Side-chain choices in a minibinder against acetylesterase

The target is acetylesterase from Lactiplantibacillus.

Target sequence: MNTTAYVILPESKVGNDVPIQPANHRLPVMWLLHGLFDDESMFLRYTSIERYASDTGIAVVMPRAERSFYTDMAAGGRYWHFITEELPQRMRFFYPLSLAPSENFVAGASMGGYGAYKWAFTHPDRFAAVAALSGVMDVTEFGQENPNLVPDWSLIFNQSDLHQTPADLTYLATHLPVNQLQVLQTVGTEDFLYQMNQAIRPVLNTAFANRYTYFEGPGNHDFKFWDHQLPTIMNRFKTILTNKEGTK

Starting binder sequence: MLKIRHDGKDYLVKETVRIEPDRSSPDPDALARVIDVIIYNEAGEVVRKARIFLNERGVHKLIFINLAD

Folding the sequences together gives this model.
């Protein structure tokens, strides 16, 4: 049960600061979720996320979730409970991170894009916006179609049929309460998940309408593409923060 | 000790800071601050422990330490 996370505090000065809780001010935060084969360090190692956090004034939390697909695993840890409930409480204990939904964002790549959407669609009142980068948009067939990537599928999900369950993003998106969530989706045109990402677009467009933004570009399923897209996503989150309507 | 207020309750925070080589860096001269944190509730009971590694750029790595059963 020891768990690890990296945290970027954009208002910290270089190198010498002890964590300081600012008087009367808490930072907006993006919860940034890693993909399959990755860990909590990968965005720090393979992107300029530190610079993007500094440029936007948004703190970034990058937790370790192993290969869990951000679920309470059939044979493994309760990563859904940890990520969505324990981690935010623990981080706010140590760092001056905002509690306001209007100042909370979630994003992720690949498996982490799935996790980000699942979190935001299950709890749309907790976030101003969510972004998926090359997300696994459809888990109902993913395990069968990708046996070499996820030979451990049955250890992750305890059901053979995930349709119309809390694991199914299409189901979640079509059963949302009234919400103000803004939804961003991006994928590389050469990504093996490209068609899966196209397939969910009509669902997201119906569910979110003018709150749904889709964009793509040349790129594959890798950190080169994700690093390229992160500034656009974080600048959009920054714009939401400066909007009078997002004051909570 | 530092007193903090969280969720309407008061806690005491003990931090112990030391400087160690940064074993996660390829630079043999790189240093990190290692901060051991213990948090006590109002009754004086330990409710949370963590270890924080702080590199020279201000990036935090947190390890949440499980309390004994």
């Amino acid at each position: 049960m020891n768990t690890t996370a990296y945290v970027i505090l954009p208002e910290s000065k270089v190198g010498n600061d002890v964590p300081i809780q600012p008087a009367n001010h808490r930072l907006p935060v993006m919860w940034l979720l890693h993909g399959l084969f990755d860990d909590e360090s990968m965005f720090l190692r393979y992107t300029s996320i530190e610079r993007y956090a500094s440029d936007t004034g948004i703190a970034v939390v990058m937790p370790r979730a192993e290969r869990s697909f951000y679920t309470d695993m059939a044979a493994g840890g309760r990563y859904w409970h940890f990520i969505t409930e324990e981690l935010p409480q623990r981080m706010r204990f140590f760092y001056p991170l905002s509690l306001a939904p209007s100042e909370n964002f979630v994003a992720g790549a690949s498996m982490g894009g799935y996790g980000a959407y699942k979190w935001a669609f299950t709890h749309p009142d907790r976030f101003a916006a969510v972004a998926a980068l090359s997300g696994v948009m459809d888990v109902t067939e993913f395990g069968q179609e990708n046996p070499n990537l996820v030979p451990d599928w049955s250890l992750i999900f305890n059901q053979s049929d995930l349709h119309q369950t809390p694991a199914d993003l299409t189901y979640l998106a079509t059963h949302l309460p009234v919400n103000q969530l803004q939804v961003l989706q991006t994928v590389g045109t050469e990504d093996f998940l490209y068609q899966m990402n196209q397939a969910i677009r009509p669902v997201l467009n119906t569910a979110f309408a003018n709150r749904y933004t889709y964009f793509e570009g040349p790129g594959n399923h890798d950190f080169k593409f994700w690093d390229h897209q992160l500034p656009t996503i974080m600048n959009r989150f920054k714009t939401i923060l400066t909007n009078k309507e997002g004051t909570k | 000790m530092l007193k903090i207020r969280h969720d309407g309750k008061d806690y005491l925070v003990k931090e112990t800071v030391r400087i160690e080589p940064d074993r996660s860096s390829p630079d043999p001269d790189a240093l990190a601050r290692v901060i051991d944190v213990i948090i006590y509730n109002e009754a004086g009971e330990v409710v949370r422990k963590a270890r924080i590694f702080l590199n020279e750029r201000g990036v935090h790595k947190l390890i949440f330490i499980n309390l004994a059963d």

All structures and binding outcomes here come from computation, and none has been measured.

1. Here L2R/L62I/F64L is examined against the starting binder, our first reference. Predicted binding is greatly enhanced. Binder positions 62 and 64 keep their backbone hydrogen bonds to target A5 and T3, while their side chains add contacts with target A5 and F82, respectively. The new arginine bonds to the backbone of target I20, where leucine had no lasting partner. Better hydrophobic fit may contribute, but no edit can be credited alone. This mutant becomes the reference.

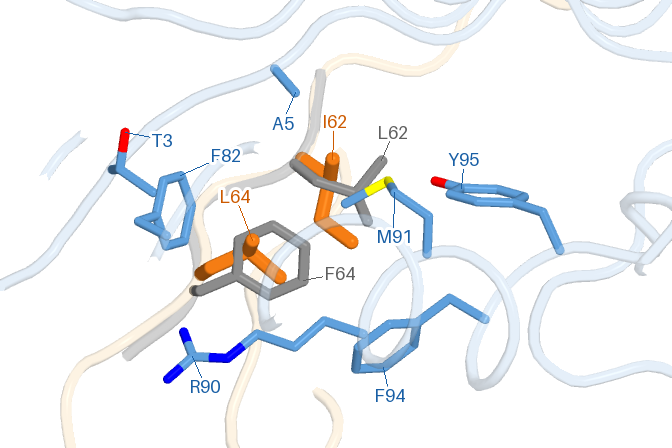
F64L and L62I near target T3, A5, F82, M91 and F94, with old side chains gray, new ones orange and target residues blue. Here and below, any dashes link polar atoms that lie close in one sampled model; some don't hold up in repeat predictions, and the text doesn't count them.

2. Basically, I39A/R48Q pushes predicted binding upward. Binder R48 holds a positive charge near target R90, whereas glutamine hydrogen-bonds to that arginine and lies against target F93 and F94. The binder's K49 backbone also gains a bond to R90, and the smaller A39 still reaches F93. Relief of charge repulsion is a plausible reason. Both edits enter the reference.

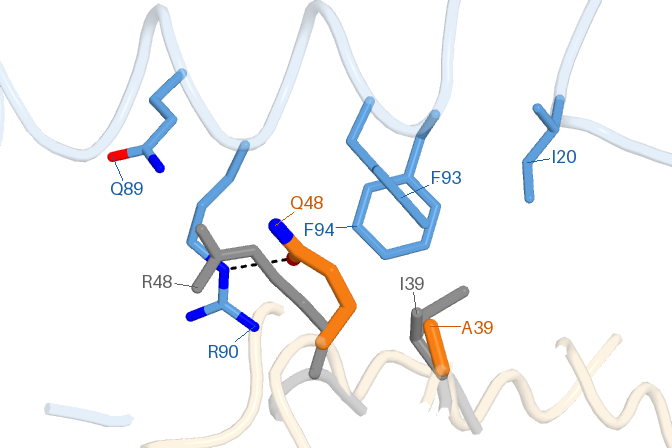
R48Q and I39A beside target R90, F93 and F94.

3. Given D29R/F53E/N66D, the mutant is expected to bind about as well as the reference. Binder positions 29 and 53 have no persistent target contact before or after, and D66 repeats the asparagine's interactions with target M1 and N2. The reference is unchanged.

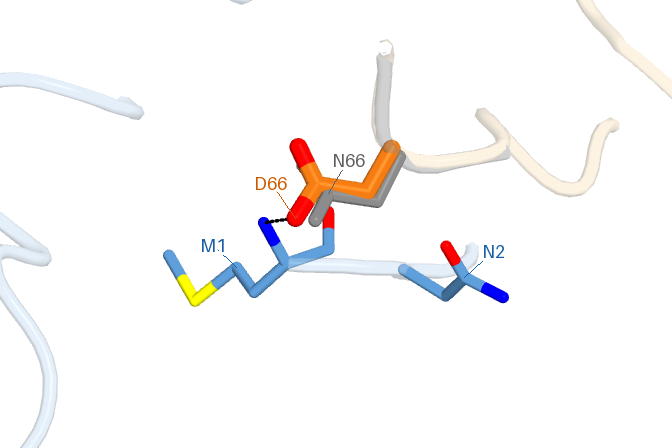
N66D with target M1 and N2.

4. R2K/Q48E: essentially no change in predicted binding. Glutamate turns the hydrogen bond with target R90 into a salt bridge, and binder position 2 remains marginal. Elsewhere, binder E15 comes near the like-charged target D17, and a contact with target P19 and a bond to target M1 disappear. These effects may cancel. Neither edit is kept.

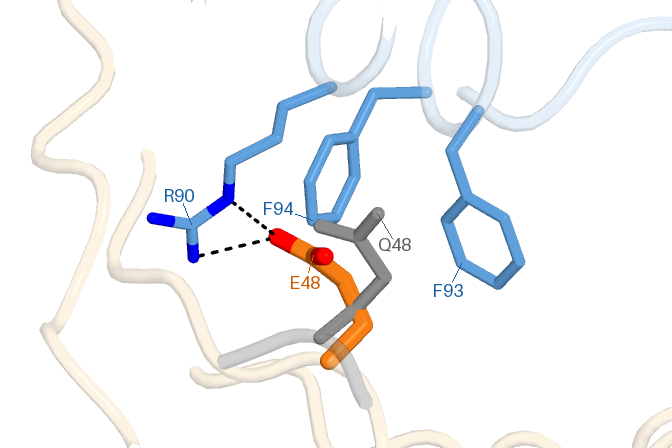
Q48E with target R90, F93 and F94.

5. Next we examine I35T/L67P, which enhances modelled binding. Isoleucine at binder position 35 rests on target P19, while threonine only grazes it. Loop position 67 brushes target R90 as either residue, and binder N66 loses its hold on target M1. The contacts do not explain the gain. Both edits are carried into the reference.

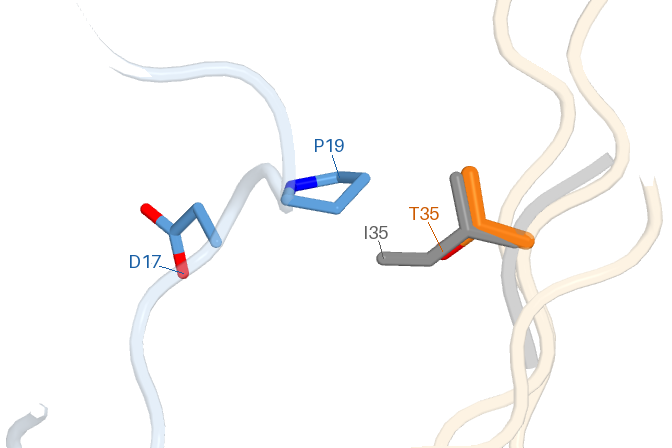
I35T near target D17 and P19.

6. A39W/I52F/I65S drives predicted binding sharply downward. Tryptophan reaches target P19 as well as F93, and phenylalanine trades the isoleucine's P19 contact for target V18, F94 and Y95. Serine preserves the backbone bond to target R90. Meanwhile, binder I4, H6 and I62 lose target F93, R92 and Y95, respectively, suggesting that the added rings displace established packing. The reference stands.

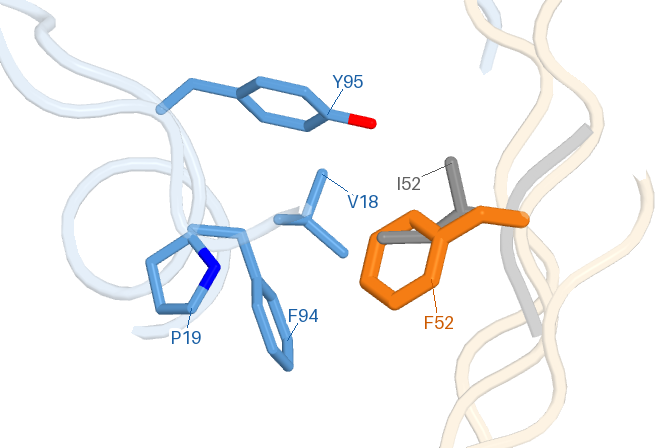
I52F among target V18, P19, F94 and Y95.

7. With H60V/K61S, binding is expected to fall short of the reference. Binder H60 touches target V7, L9 and Y95 and hydrogen-bonds to the tyrosine. Valine retains only the packing and backbone bond with V7. Shortening binder K61 to serine also gives up target T4. The strands still pair, so the loss probably lies in the side chains. The edits are dropped.

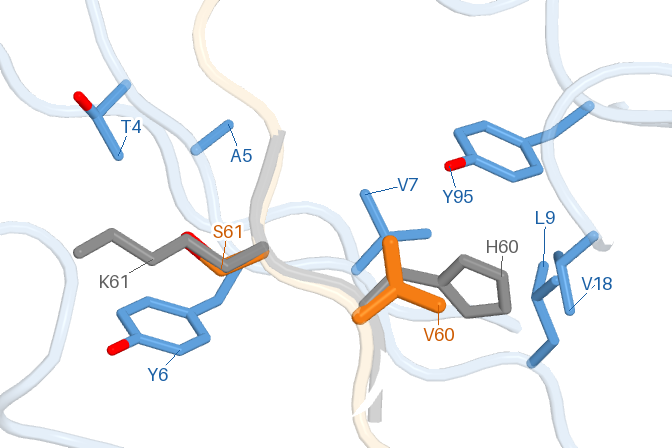
H60V and K61S with target T4, Y6, V7, L9 and Y95.

8. K49I/H60L/I62M: a worse predicted binder. Leucine preserves the histidine's packing but cannot hydrogen-bond to target Y95. Methionine shifts its side-chain contact from target A5 to V7, and binder L64 loses target F82 and F94. Position 49 keeps its backbone bond to target R90. Both H60 replacements remove the Y95 bond, which suggests that it matters, although neither is tested alone. We keep the reference.

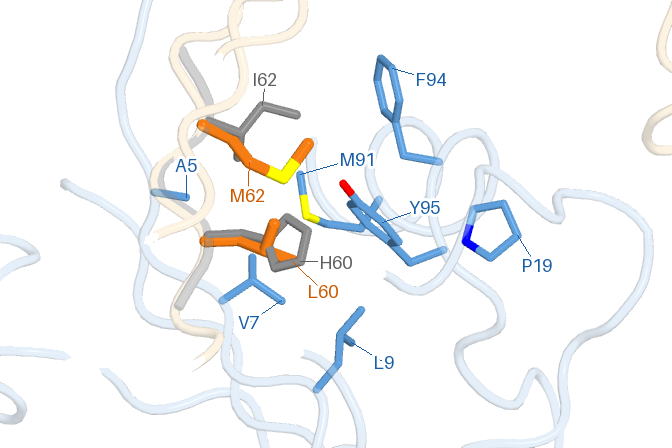
I62M and H60L with target A5, V7, L9, F94 and Y95.

9. Consider Y11V/L54Y, which diminishes computed binding. Valine still meets target F93, and the new tyrosine settles against target N16, which leucine hardly reached. Binder G58 gains a backbone bond to target L9, but binder H6 and H60 lose packing with target R92 and V7. Perhaps valine covers F93 less well than an aromatic ring does. The reference stays.

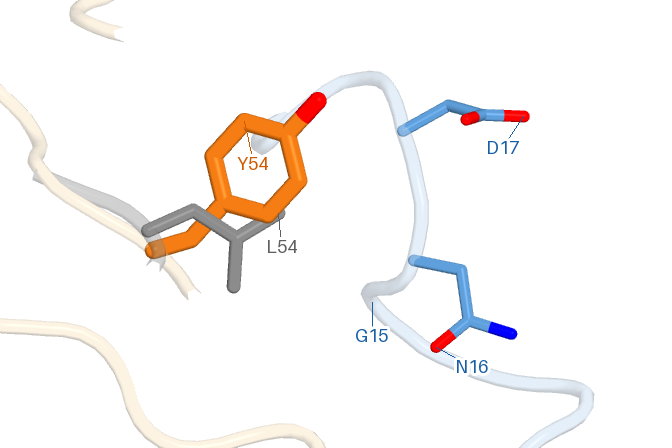
L54Y beside target G15, N16 and D17.

10. In short, K49L/G58S moves predicted binding downward. Unlike glycine, serine engages the target, bonding to the L9 backbone and to E50, while leucine maintains the backbone bond to target R90. Packing of binder H6 on target R92 and binder H60 on target V7 is lost. These contacts give no clear cause, and added hydrogen bonds evidently guarantee nothing. The mutant is set aside.

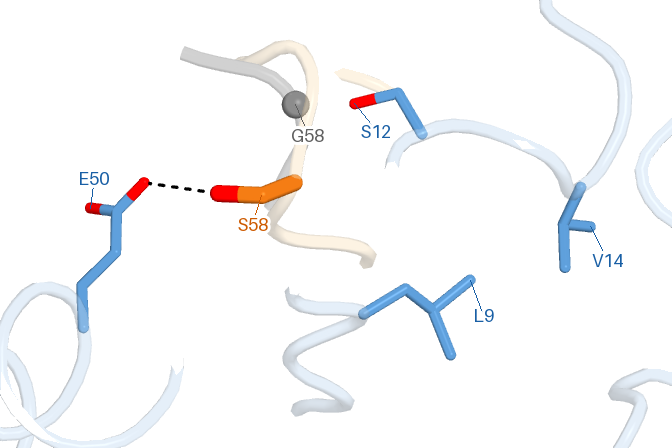
G58S near target L9, S12, V14 and E50.

11. Given A39M/Q48L, we expect weaker binding than the reference offers. Methionine touches target F93, as alanine already does. Leucine lies against target R90, F93 and F94 but lacks the glutamine's hydrogen bond, and the backbones of binder K49 and I65 also release R90. A polar residue at 48 may help position that arginine. Neither edit is adopted.

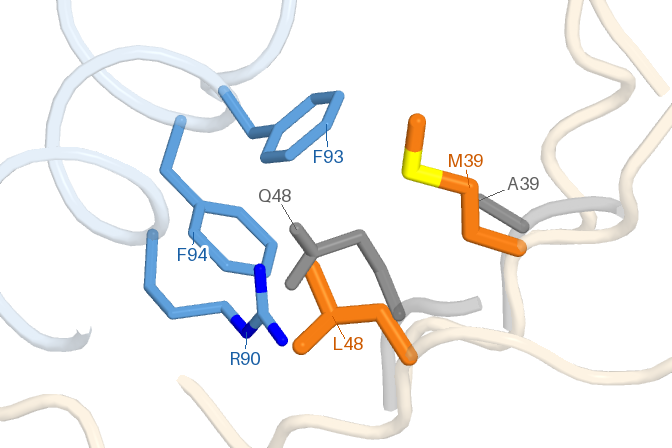
Q48L and A39M with target R90, F93 and F94.

12. V37L/A50L/L64R: a far worse binder in the prediction. Both new leucines contact target F94, as their smaller predecessors do. Arginine at 64 abandons target F82, M91 and F94 and the backbone bond to target T3. It gains polar partners in target M1, N2 and E86, but approaches the positive target R90. Losing a hydrophobic anchor probably hurts, and crowding around F94 may add to it. The reference is retained.

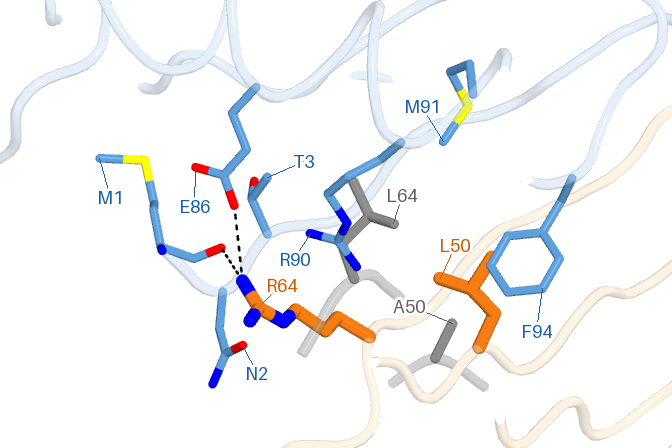
L64R and A50L with target N2, T3, E86, R90, M91 and F94.

13. Here the edits are T35Y/Q48W, and modelled binding is diminished. Tyrosine makes fuller contact with target P19 than threonine and bonds to the backbone of target D17. Tryptophan spreads over target Q89, R90, F93 and F94, but R90 loses its hydrogen bonds to binder positions 48, 49 and 65. As with Q48L, packing seems a poor substitute for this network. The reference holds.

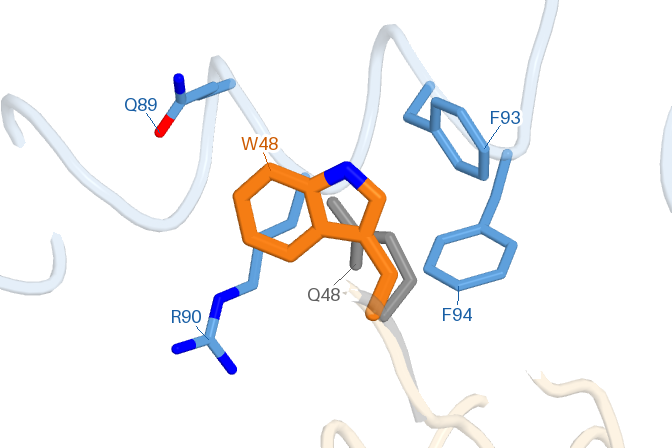
Q48W against target Q89, R90, F93 and F94.

14. I52F/K61M/I63N pushes computed binding down. Methionine keeps the lysine's contacts with target T4 and Y6, and asparagine adds a hydrogen bond to T4. Phenylalanine extends to target F94 and Y95, which lose contact with binder V37 and I62, respectively. Both mutants containing I52F separate I62 from Y95, so the ring may compete with its neighbours. These edits are left behind.

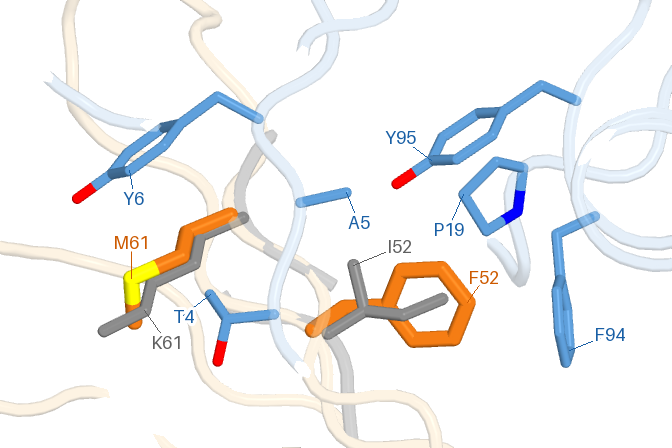
I52F and K61M with target T4, Y6, P19, F94 and Y95.

15. With R2I/I52V/P67Y, the mutant is expected to trail the reference in binding. Binder position 2 loses its faint contacts, valine no longer reaches target P19, and tyrosine leans on target R90 where proline only brushed it. Binder L64 also parts from target F94. Thinner hydrophobic packing could account for the decline. The reference is kept.

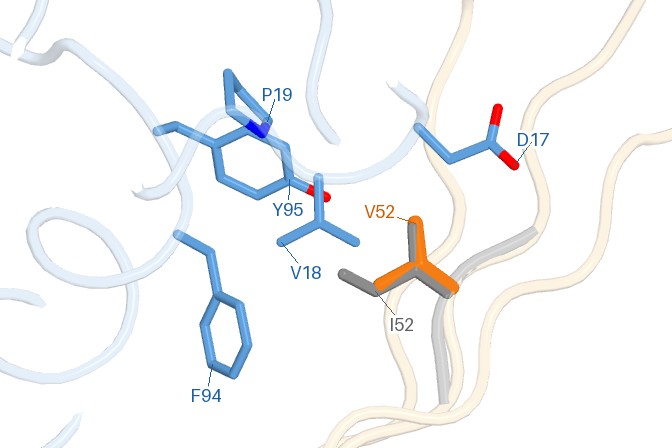
I52V near target V18, P19, F94 and Y95.

The best design overall is mutant 5, which carries L2R/I35T/I39A/R48Q/L62I/F64L/L67P. It is predicted to bind far better than the start, and its interface is modelled with confidence.

Final binder sequence: MRKIRHDGKDYLVKETVRIEPDRSSPDPDALARVTDVIAYNEAGEVVQKARIFLNERGVHKIILINPAD

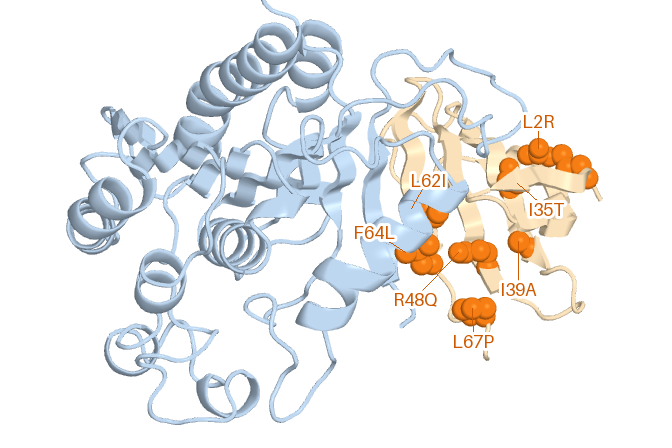
The whole final complex, with the target pale blue, the binder pale orange and side chains that differ from the start as orange spheres.

What does this target want? The predictions favor a binder strand whose positions 60, 62 and 64 pair with the backbone of target V7, A5 and T3. Histidine suits 60, where it bonds to target Y95, while isoleucine at 62 and leucine at 64 fit the hydrophobic surface around target M91 and F94. Binder I4, H6, Y11 and A39 surround target F93, and binder V37 and A50 cover F94, with small residues favored at 39 and 50. A mid-sized isoleucine at 52 reaches target P19. At 48, the preference is for a polar partner to target R90, with glutamine retained and glutamate apparently tolerated.

The predictions disfavor positive charge at 48 or 64, hydrophobic replacements at 48 or 60, and extra bulk at 39, 50 or 52. Because every mutant combines edits, these preferences remain inferences. Together they favor preserving the strand pairing, the hydrophobic fit and the bonds to target R90 over simply adding contacts.